# A nanobody against an S4 domain protein

Our target is an S4 domain protein from Eubacteriales: MKEVKRVFIDTDFIKLDNLLKLGGIVQTGGQAKVMIQNGEVTLNGYTCEMRNKKIKNGDKVETPNHIIEVYYK

Our starting binder is a nanobody: EVQLVESGGGLVQPGGSLRLSCAASGYTYSIDEVGWYRQAPGKGREFVAAITSGGKTYYADSVKGRFTISRDNSKNTVYLQMNSLRAEDTAVYYCAADTYGDDSDDYWGQGTQVTVSS

The predicted pose of the binder on its target:
């Protein structure tokens, strides 16, 4: 069972690579880049390979070991 | 805007050492992080090590204690010292740079082959 992480943003969006860092999935932007570009990340059920994809309130991002739910503060 | 060139790869016996270099040119003041990544045939790219502009370093668990990333700012060069090399370290090694504020830019080198074989 994947761990669910809830991430709260105070902006209109967060970029996918920054979301993975903020959520503690990876430590650096380069680590996020590799995970994303390897096709290991889905956005709302669809594979997303765009590290700069804008993630907004209500989006659900899934990685191999985590589910990230994004909420506006 | 940023160009990266890797060098230092080659053939080495198990237990041996190599030092990889990543020379940066162009608008190098924009660089926030330089990292080393590797790719074996038929596999995805794997994170190896990174150094930030502030000097903080990060390593994959598989290389901790064996590999050291460092930077020489006077030469705009990042190094990866690889010790105690194993067959499973065989891969093409790439350096890549992330830049400040310009979130759409990915800069990669051409890659340098490291082969660990008897």
């Amino acid at each position: 069972m994947k761990e669910v992480k809830r991430v709260f943003i105070d902006t209109d969006f967060i970029k996918l690579d920054n979301l993975l860092k903020l959520g503690g999935i990876v430590q650096t932007g380069g680590q996020a880049k590799v995970m994303i570009q390897n096709g290991e990340v889905t956005l709302n059920g669809y594979t997303c390979e765009m590290r700069n994809k804008k993630i907004k309130n209500g989006d659900k991002v899934e990685t191999p070991n985590h589910i990230i739910e994004v909420y506006y503060k | 805007e940023v160009q990266l060139v890797e060098s230092g790869g080659g053939l080495v016996q198990p237990g041996g050492s190599l030092r990889l270099s990543c020379a940066a040119s162009g608008y190098t003041y924009s660089i926030d992080e330089v990292g080393w990544y590797r790719q074996a045939p038929g596999k995805g790219r794997e994170f190896v090590a990174a150094i930030t502009s502030g000097g903080k370093t990060y390593y994959a668990d598989s290389v901790k204690g064996r590999f050291t990333i460092s930077r020489d700012n006077s030469k705009n060069t990042v190094y990866l010292q690889m010790n105690s090399l194993r067959a499973e370290d065989t891969a093409v090694y790439y350096c890549a740079a992330d830049t400040y504020g310009d979130d759409s830019d990915d800069y990669w080198g051409q890659g340098t082959q490291v082969t660990v074989s008897s």

The site is a helical stretch of the target carrying G29, G30, Q31, K33, V34 and Q37, flanked by loop residues Q27, T28 and R51. Numbering runs sequentially along each chain, without an antibody scheme. Every structure here is a computed model, and every outcome a prediction rather than a measurement.

The starting nanobody has no dependable placement on the target. Each variant is built from, and compared with, the best design so far, which we call the parent.

## CDR3, CDR1 and the target helix

We begin with D to F at binder position 98, in CDR3. This is predicted to boost binding greatly. A defined complex appears, with the ring against the target's G30, K33 and V34. Glycine leaves the helix surface exposed, while valine and the lysine stem are nonpolar, so the patch plausibly suits a ring better than a carboxylate. This becomes the parent.

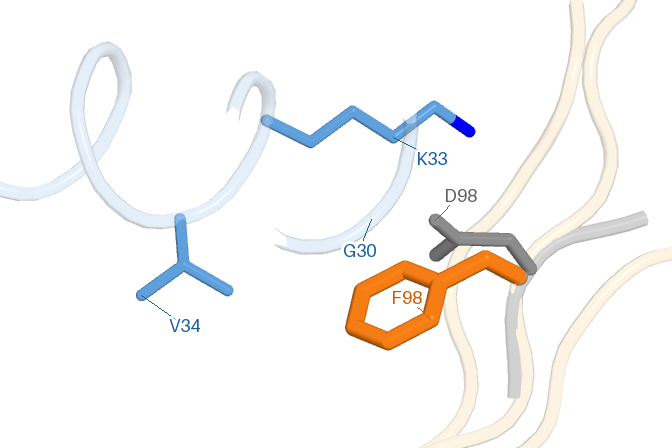
D to F at 98 beside G30, K33 and V34, with the old side chain gray (overlaid on the new pose), the new one orange and the target blue. Throughout, dashed lines are the polar contacts of just the one model drawn; a bond that most other predictions lack is treated as absent in the text.

Next come Y to F at 59, F to A at 98 and S to N at 104. The variant ranks far worse and cannot be placed reliably. In the parent, S104 hydrogen-bonds to the target's K33 and R51, while Y59 only grazes Q27. Losing the ring at 98 is a likely cause, though not an isolated one.

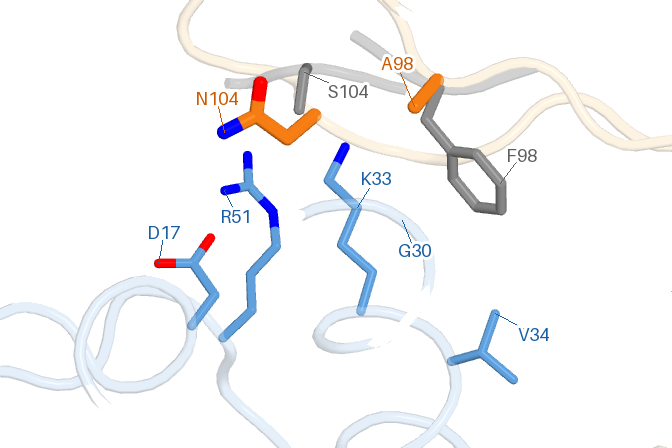
S to N at 104 and F to A at 98, overlaid on the parent's pose near G30, K33, V34 and R51.

Changing E to I at 33 and D to E at 102 is predicted to destabilize the complex severely, leaving its geometry uncertain. The binder's E33, in CDR1, hydrogen-bonds to the target's T28 and G30 backbone, which an isoleucine side chain cannot do. D102 has a salt bridge to the target's K15, so either change could matter.

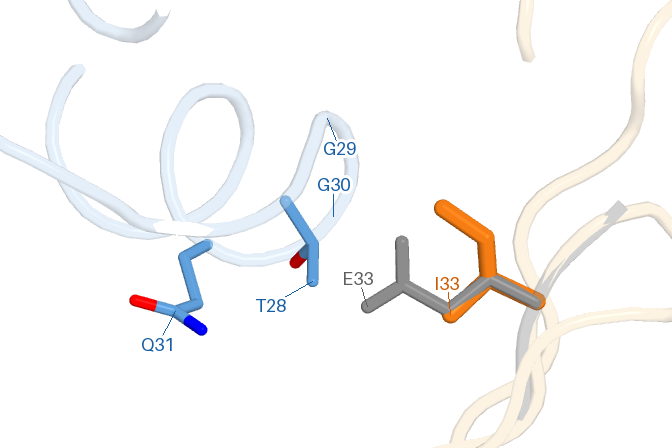
E to I at 33, overlaid on the parent's pose near T28 through Q31.

Now take T to I at binder position 28 with F to D at 98. Predicted binding weakens sharply, and the model no longer settles. The binder's T28 has no lasting target contact, so suspicion falls on the aspartate returning to the nonpolar patch.

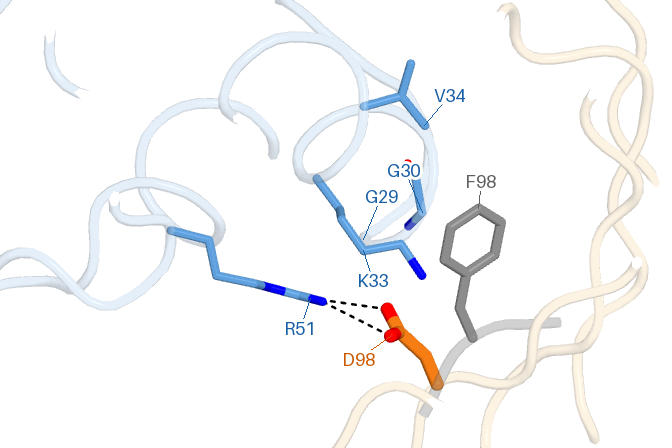
F to D at 98, with G30, K33 and V34.

With S to D at 104 and D to S at 105, the ranking is essentially unchanged. D104 turns the hydrogen bonds to the target's K33 and R51 into salt bridges, while position 105 brushes K33 either way. The new charge pairing brings no net gain here, and we keep the parent.

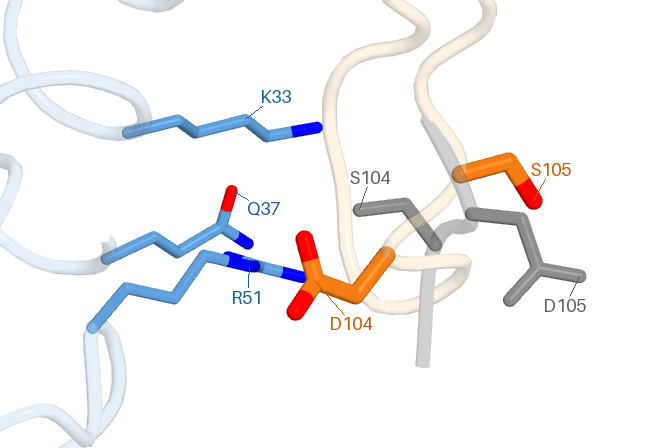
S to D at 104 and D to S at 105, with K33, Q37 and R51.

The combination of E to S at 33, Y to N at 59 and F to G at 98 ranks far worse. No reliable complex emerges. Both the glutamate that reaches the target's T28 and the ring covering the helix are gone, so we cannot apportion the loss.

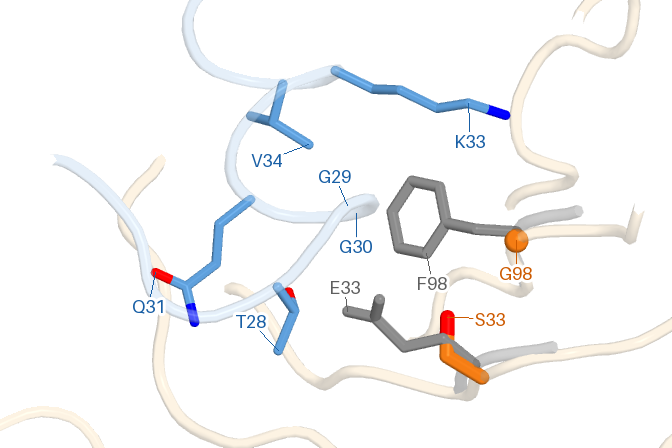
E to S at 33 and F to G at 98, overlaid on the parent's pose near T28, G30 and V34.

## Around target residues 27 to 31

Y to S at 59, T to Q at 99 and Y to N at 100 leave predicted binding about level. Position 59 gains a backbone hydrogen bond to the target's Q27, and framework Y37 bonds to the Q31 backbone. Meanwhile, positions 99 and 100 let go of K33 and G29, and S104 loses R51. Gains and losses may cancel; the parent stays.

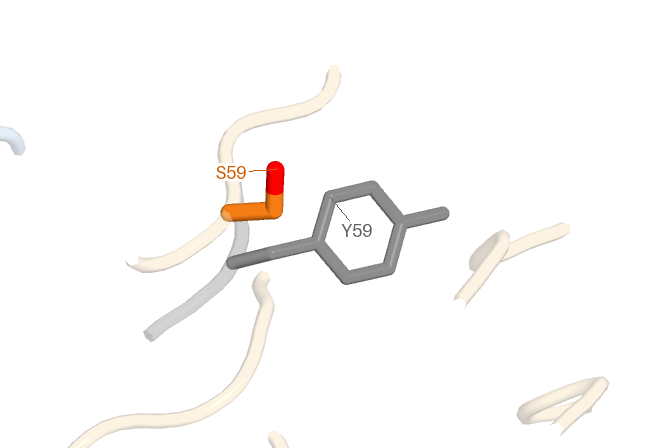
Y to S at 59, with no target residue near enough to draw.

On its own, E to G at 33 is predicted to diminish binding drastically. Without the glutamate's bonds to the target's T28 and G30, the nanobody has no convincing placement. Exposed backbone NH groups near the start of a helix welcome a carboxylate, which may explain its importance.

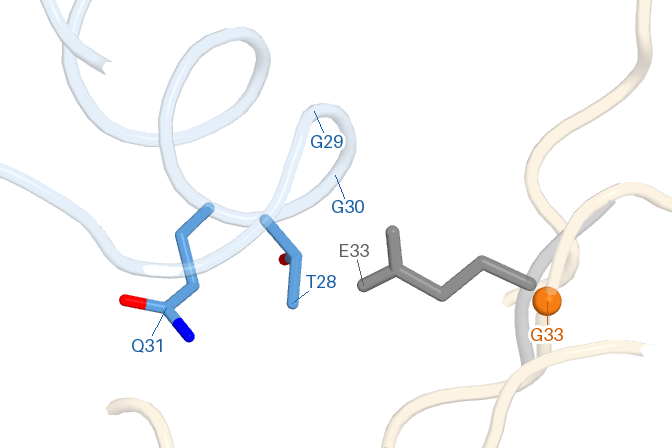
E to G at 33, overlaid on the parent's pose near T28 through Q31.

Y to L at 100 with D to S at 106 is predicted to strengthen binding. Where tyrosine lay against the target's G29, leucine covers G29 and G30, and its backbone bonds to R51. S106 hydrogen-bonds to K33, giving up aspartate's salt bridge there and its bond to Q37. The backbones of 104 and 105 now engage K33 in place of 99, suggesting that the loop reseats itself. We carry both changes forward.

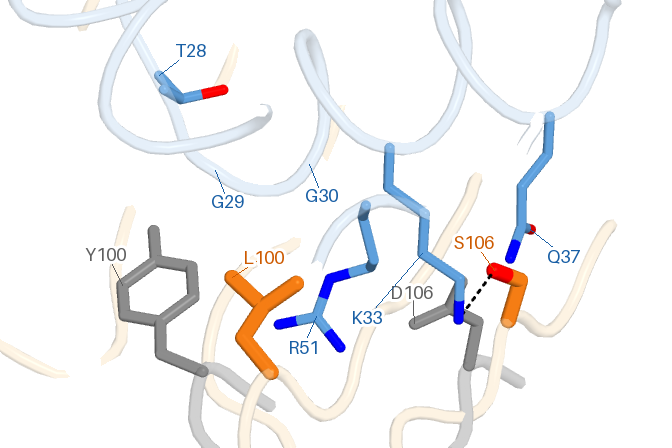
Y to L at 100 and D to S at 106, with G29, G30, K33, Q37 and R51.

G to A at 101 plus S to Y at 106 ranks far worse. Position 101 loses its backbone bond to the target's R51, and Y106 engages Q37 instead of K33. L100 also leaves G29, and S104 loses its bonds to K33. Added bulk at either position may displace the loop.

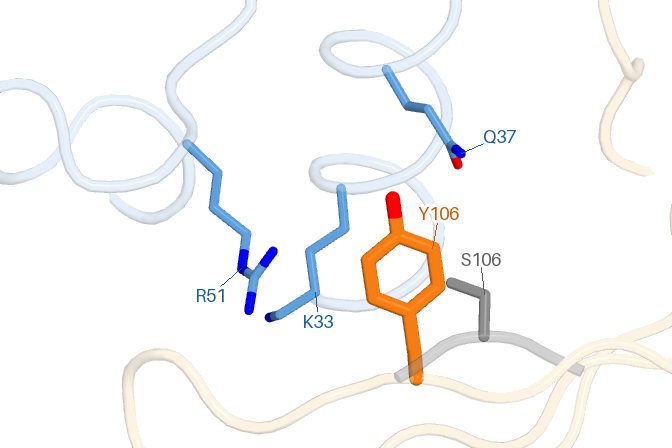
S to Y at 106, with K33, Q37 and R51.

Then we have E to Y at 33, Y to L at 59 and G to W at 101. The complex is predicted to be greatly destabilized, with no trustworthy arrangement. In the parent, these positions bond to the target's T28 and G30, Q27, and R51, respectively. Losing the glutamate could suffice, though tryptophan may also crowd CDR3.

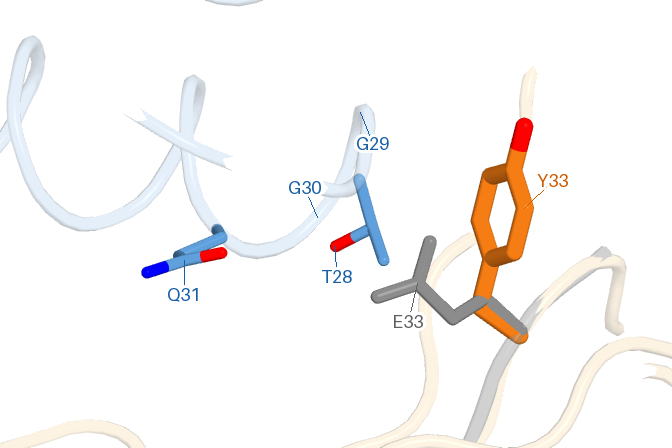
E to Y at 33, overlaid on the parent's pose near T28 through Q31.

## CDR2 and the flanking loops

Y to W at 58 and Y to M at 59 are together predicted to weaken binding. Tryptophan rests against the target's Q27 and T28 as tyrosine does, but position 59 loses its backbone bond to Q27. Bonds to Q31 and K33 vanish elsewhere, perhaps because the whole nanobody shifts.

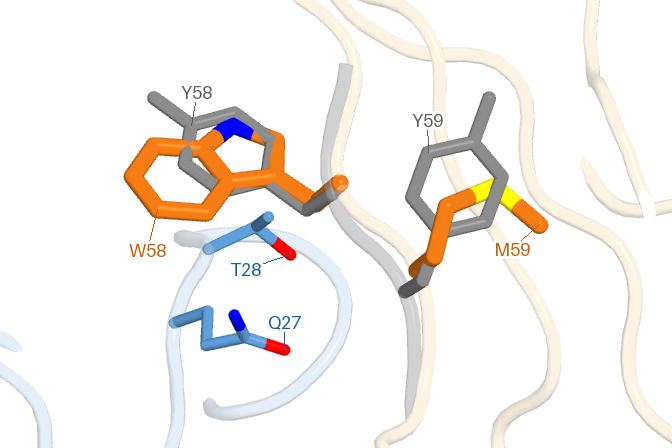
Y to W at 58 and Y to M at 59, with Q27 and T28.

Y to F at 58 alone ranks about the same. The ring keeps its contact with the target's Q27 and T28, so the hydroxyl seems dispensable. The parent retains tyrosine.

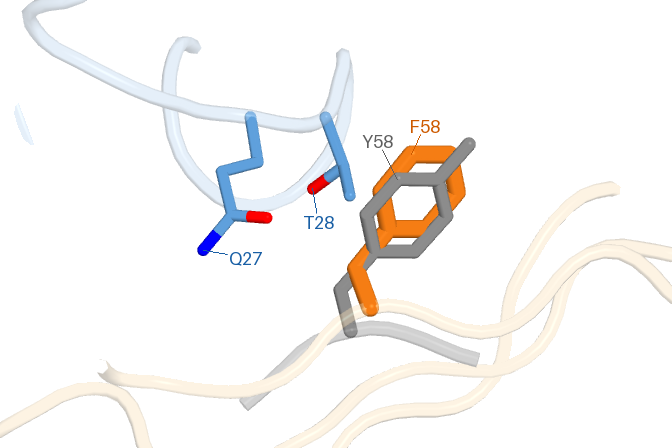
Y to F at 58, with Q27 and T28.

For L to I at 100 with S to T at 104, predicted binding falls steeply. Isoleucine loses leucine's hold on the target's G29, G30 and R51, and threonine exchanges the K33 contacts for a backbone bond to R51. Both branch next to the backbone, which may distort the loop. New bonds from D102 to R51 and D103 to N52 do not compensate.

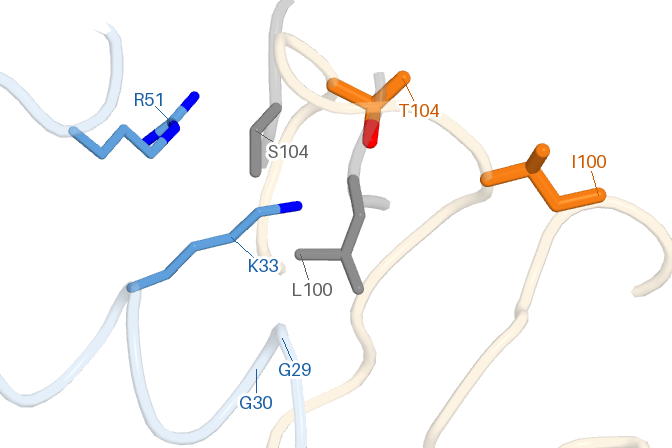
S to T at 104 and L to I at 100, with G29, G30, K33 and R51.

Y to R at 58 and D to N at 105 give a variant that ranks worse. Arginine still lies along the target's Q27 and T28, but positions 104 and 105 lose backbone bonds to K33, and S106 loses its bond too. Either change could be responsible.

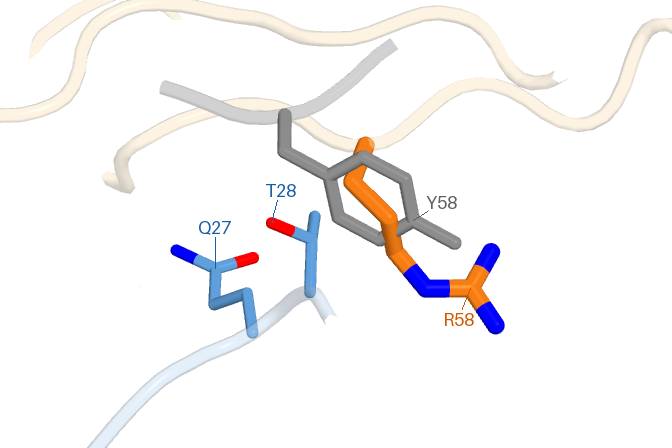
Y to R at 58, with Q27 and T28.

## CDR3 around the target's K33 and R51

F to I at 98 with S to K at 106 is predicted to diminish binding severely. The model finds no settled orientation. Isoleucine may cover the target's G30 and V34 less well than a flat ring, and lysine puts a positive charge where serine bonds to the positive K33.

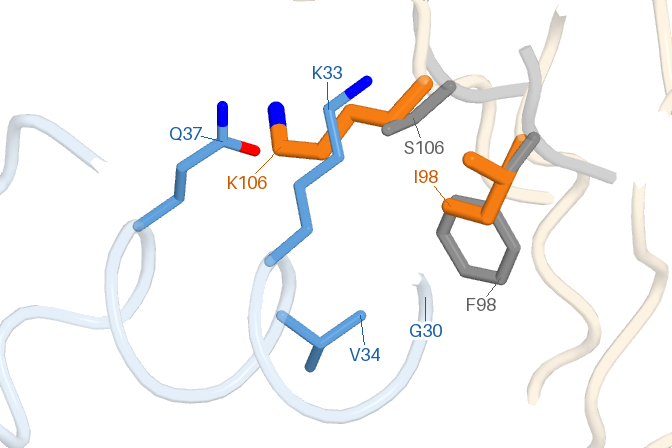
F to I at 98 and S to K at 106, with G30, K33, V34 and Q37.

T to K at 99, S to D at 104 and D to K at 105 are predicted to stabilize the complex. D104 forms salt bridges with the target's K33 and R51. Both new lysines bond to K33 through backbone, a gain at 99, although the Y37 bond to Q31 and the G101 bond to R51 disappear. D104 brought no net benefit alongside S105 earlier, so its value may depend on its neighbours. This is the new parent.

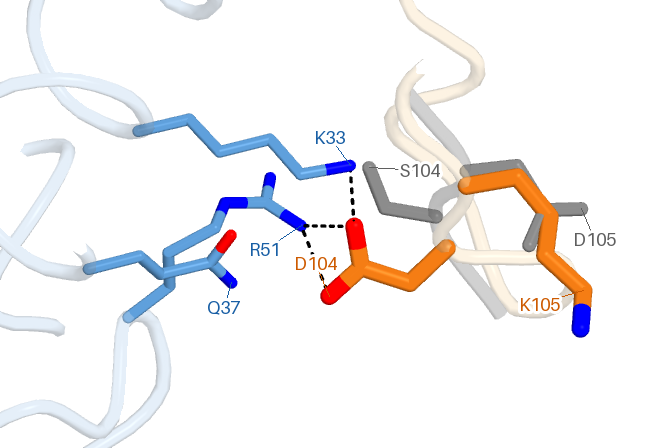
S to D at 104 and D to K at 105, with K33, Q37 and R51.

With F to L at 98 and S to A at 106, the design ranks worse. Leucine keeps the target's G30 and K33 but misses V34, and alanine has no hydroxyl to offer K33. D104 also loses its salt bridges, suggesting that these loop contacts support one another.

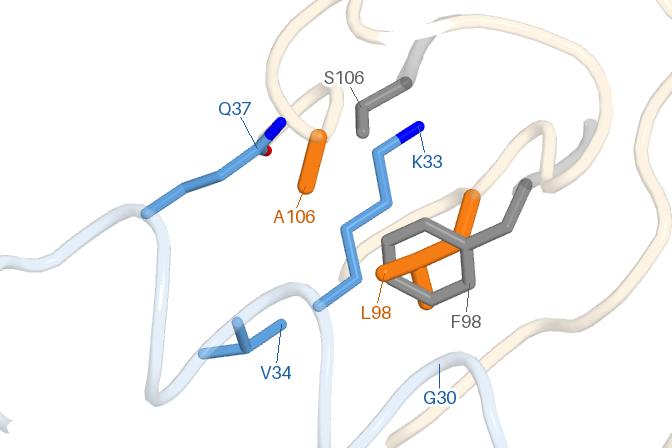
F to L at 98 and S to A at 106, with G30, K33, V34 and Q37.

L to I at 100, by itself, is predicted to weaken binding greatly. Its contacts with the target's G29, K33 and R51 fall away, and D104 and S106 lose their bonds to K33. These side chains are isomers, so shape is the likely cause. Since the earlier parent tolerated tyrosine or asparagine here, branching next to the backbone is the suspect.

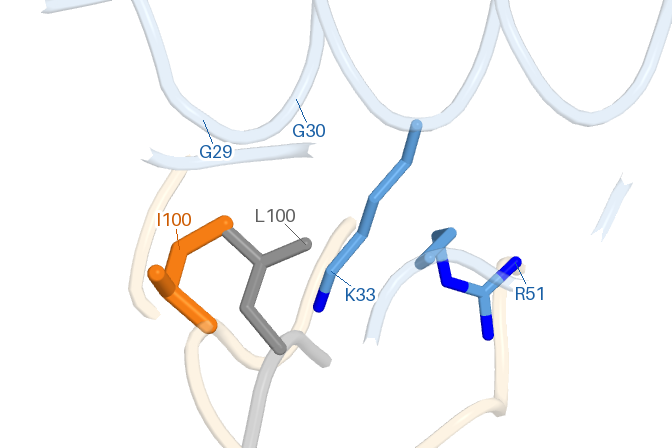
L to I at 100, with G29, G30, K33 and R51.

## What the target wants

The best design carries F98, K99, L100, D104, K105 and S106, and ranks far better than the start, with a confidently modelled interface: EVQLVESGGGLVQPGGSLRLSCAASGYTYSIDEVGWYRQAPGKGREFVAAITSGGKTYYADSVKGRFTISRDNSKNTVYLQMNSLRAEDTAVYYCAAFKLGDDDKSYWGQGTQVTVSS

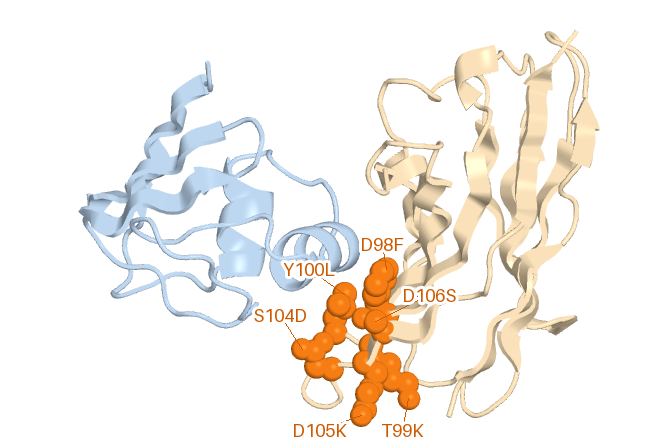
The final complex, with the target pale blue, the binder pale orange and the changed side chains as orange spheres.

The predictions favor phenylalanine at binder position 98, over the target's G30, K33 and V34, and glutamate at 33, bonding to T28 and the G30 backbone. They favor leucine at 100, against G29, K33 and R51, and tyrosine or phenylalanine at 58, beside Q27 and T28. Framework Y37 and W108 add cover for V34, and F47 for Q31.

Around the target's positive K33 and R51, the preferred combination has aspartate at 104 and a small hydroxyl side chain at 106. Positions 99 and 105 bond through backbone, as does 59 at Q27, so their side-chain needs are less clear.

The clearest things to avoid are aspartate at 98, removing the glutamate at 33, and isoleucine at 100. More tentatively, because these changes come only in combinations, the predictions disfavor small or aliphatic residues at 98, bulk at 101 or 106, and tryptophan or arginine at 58.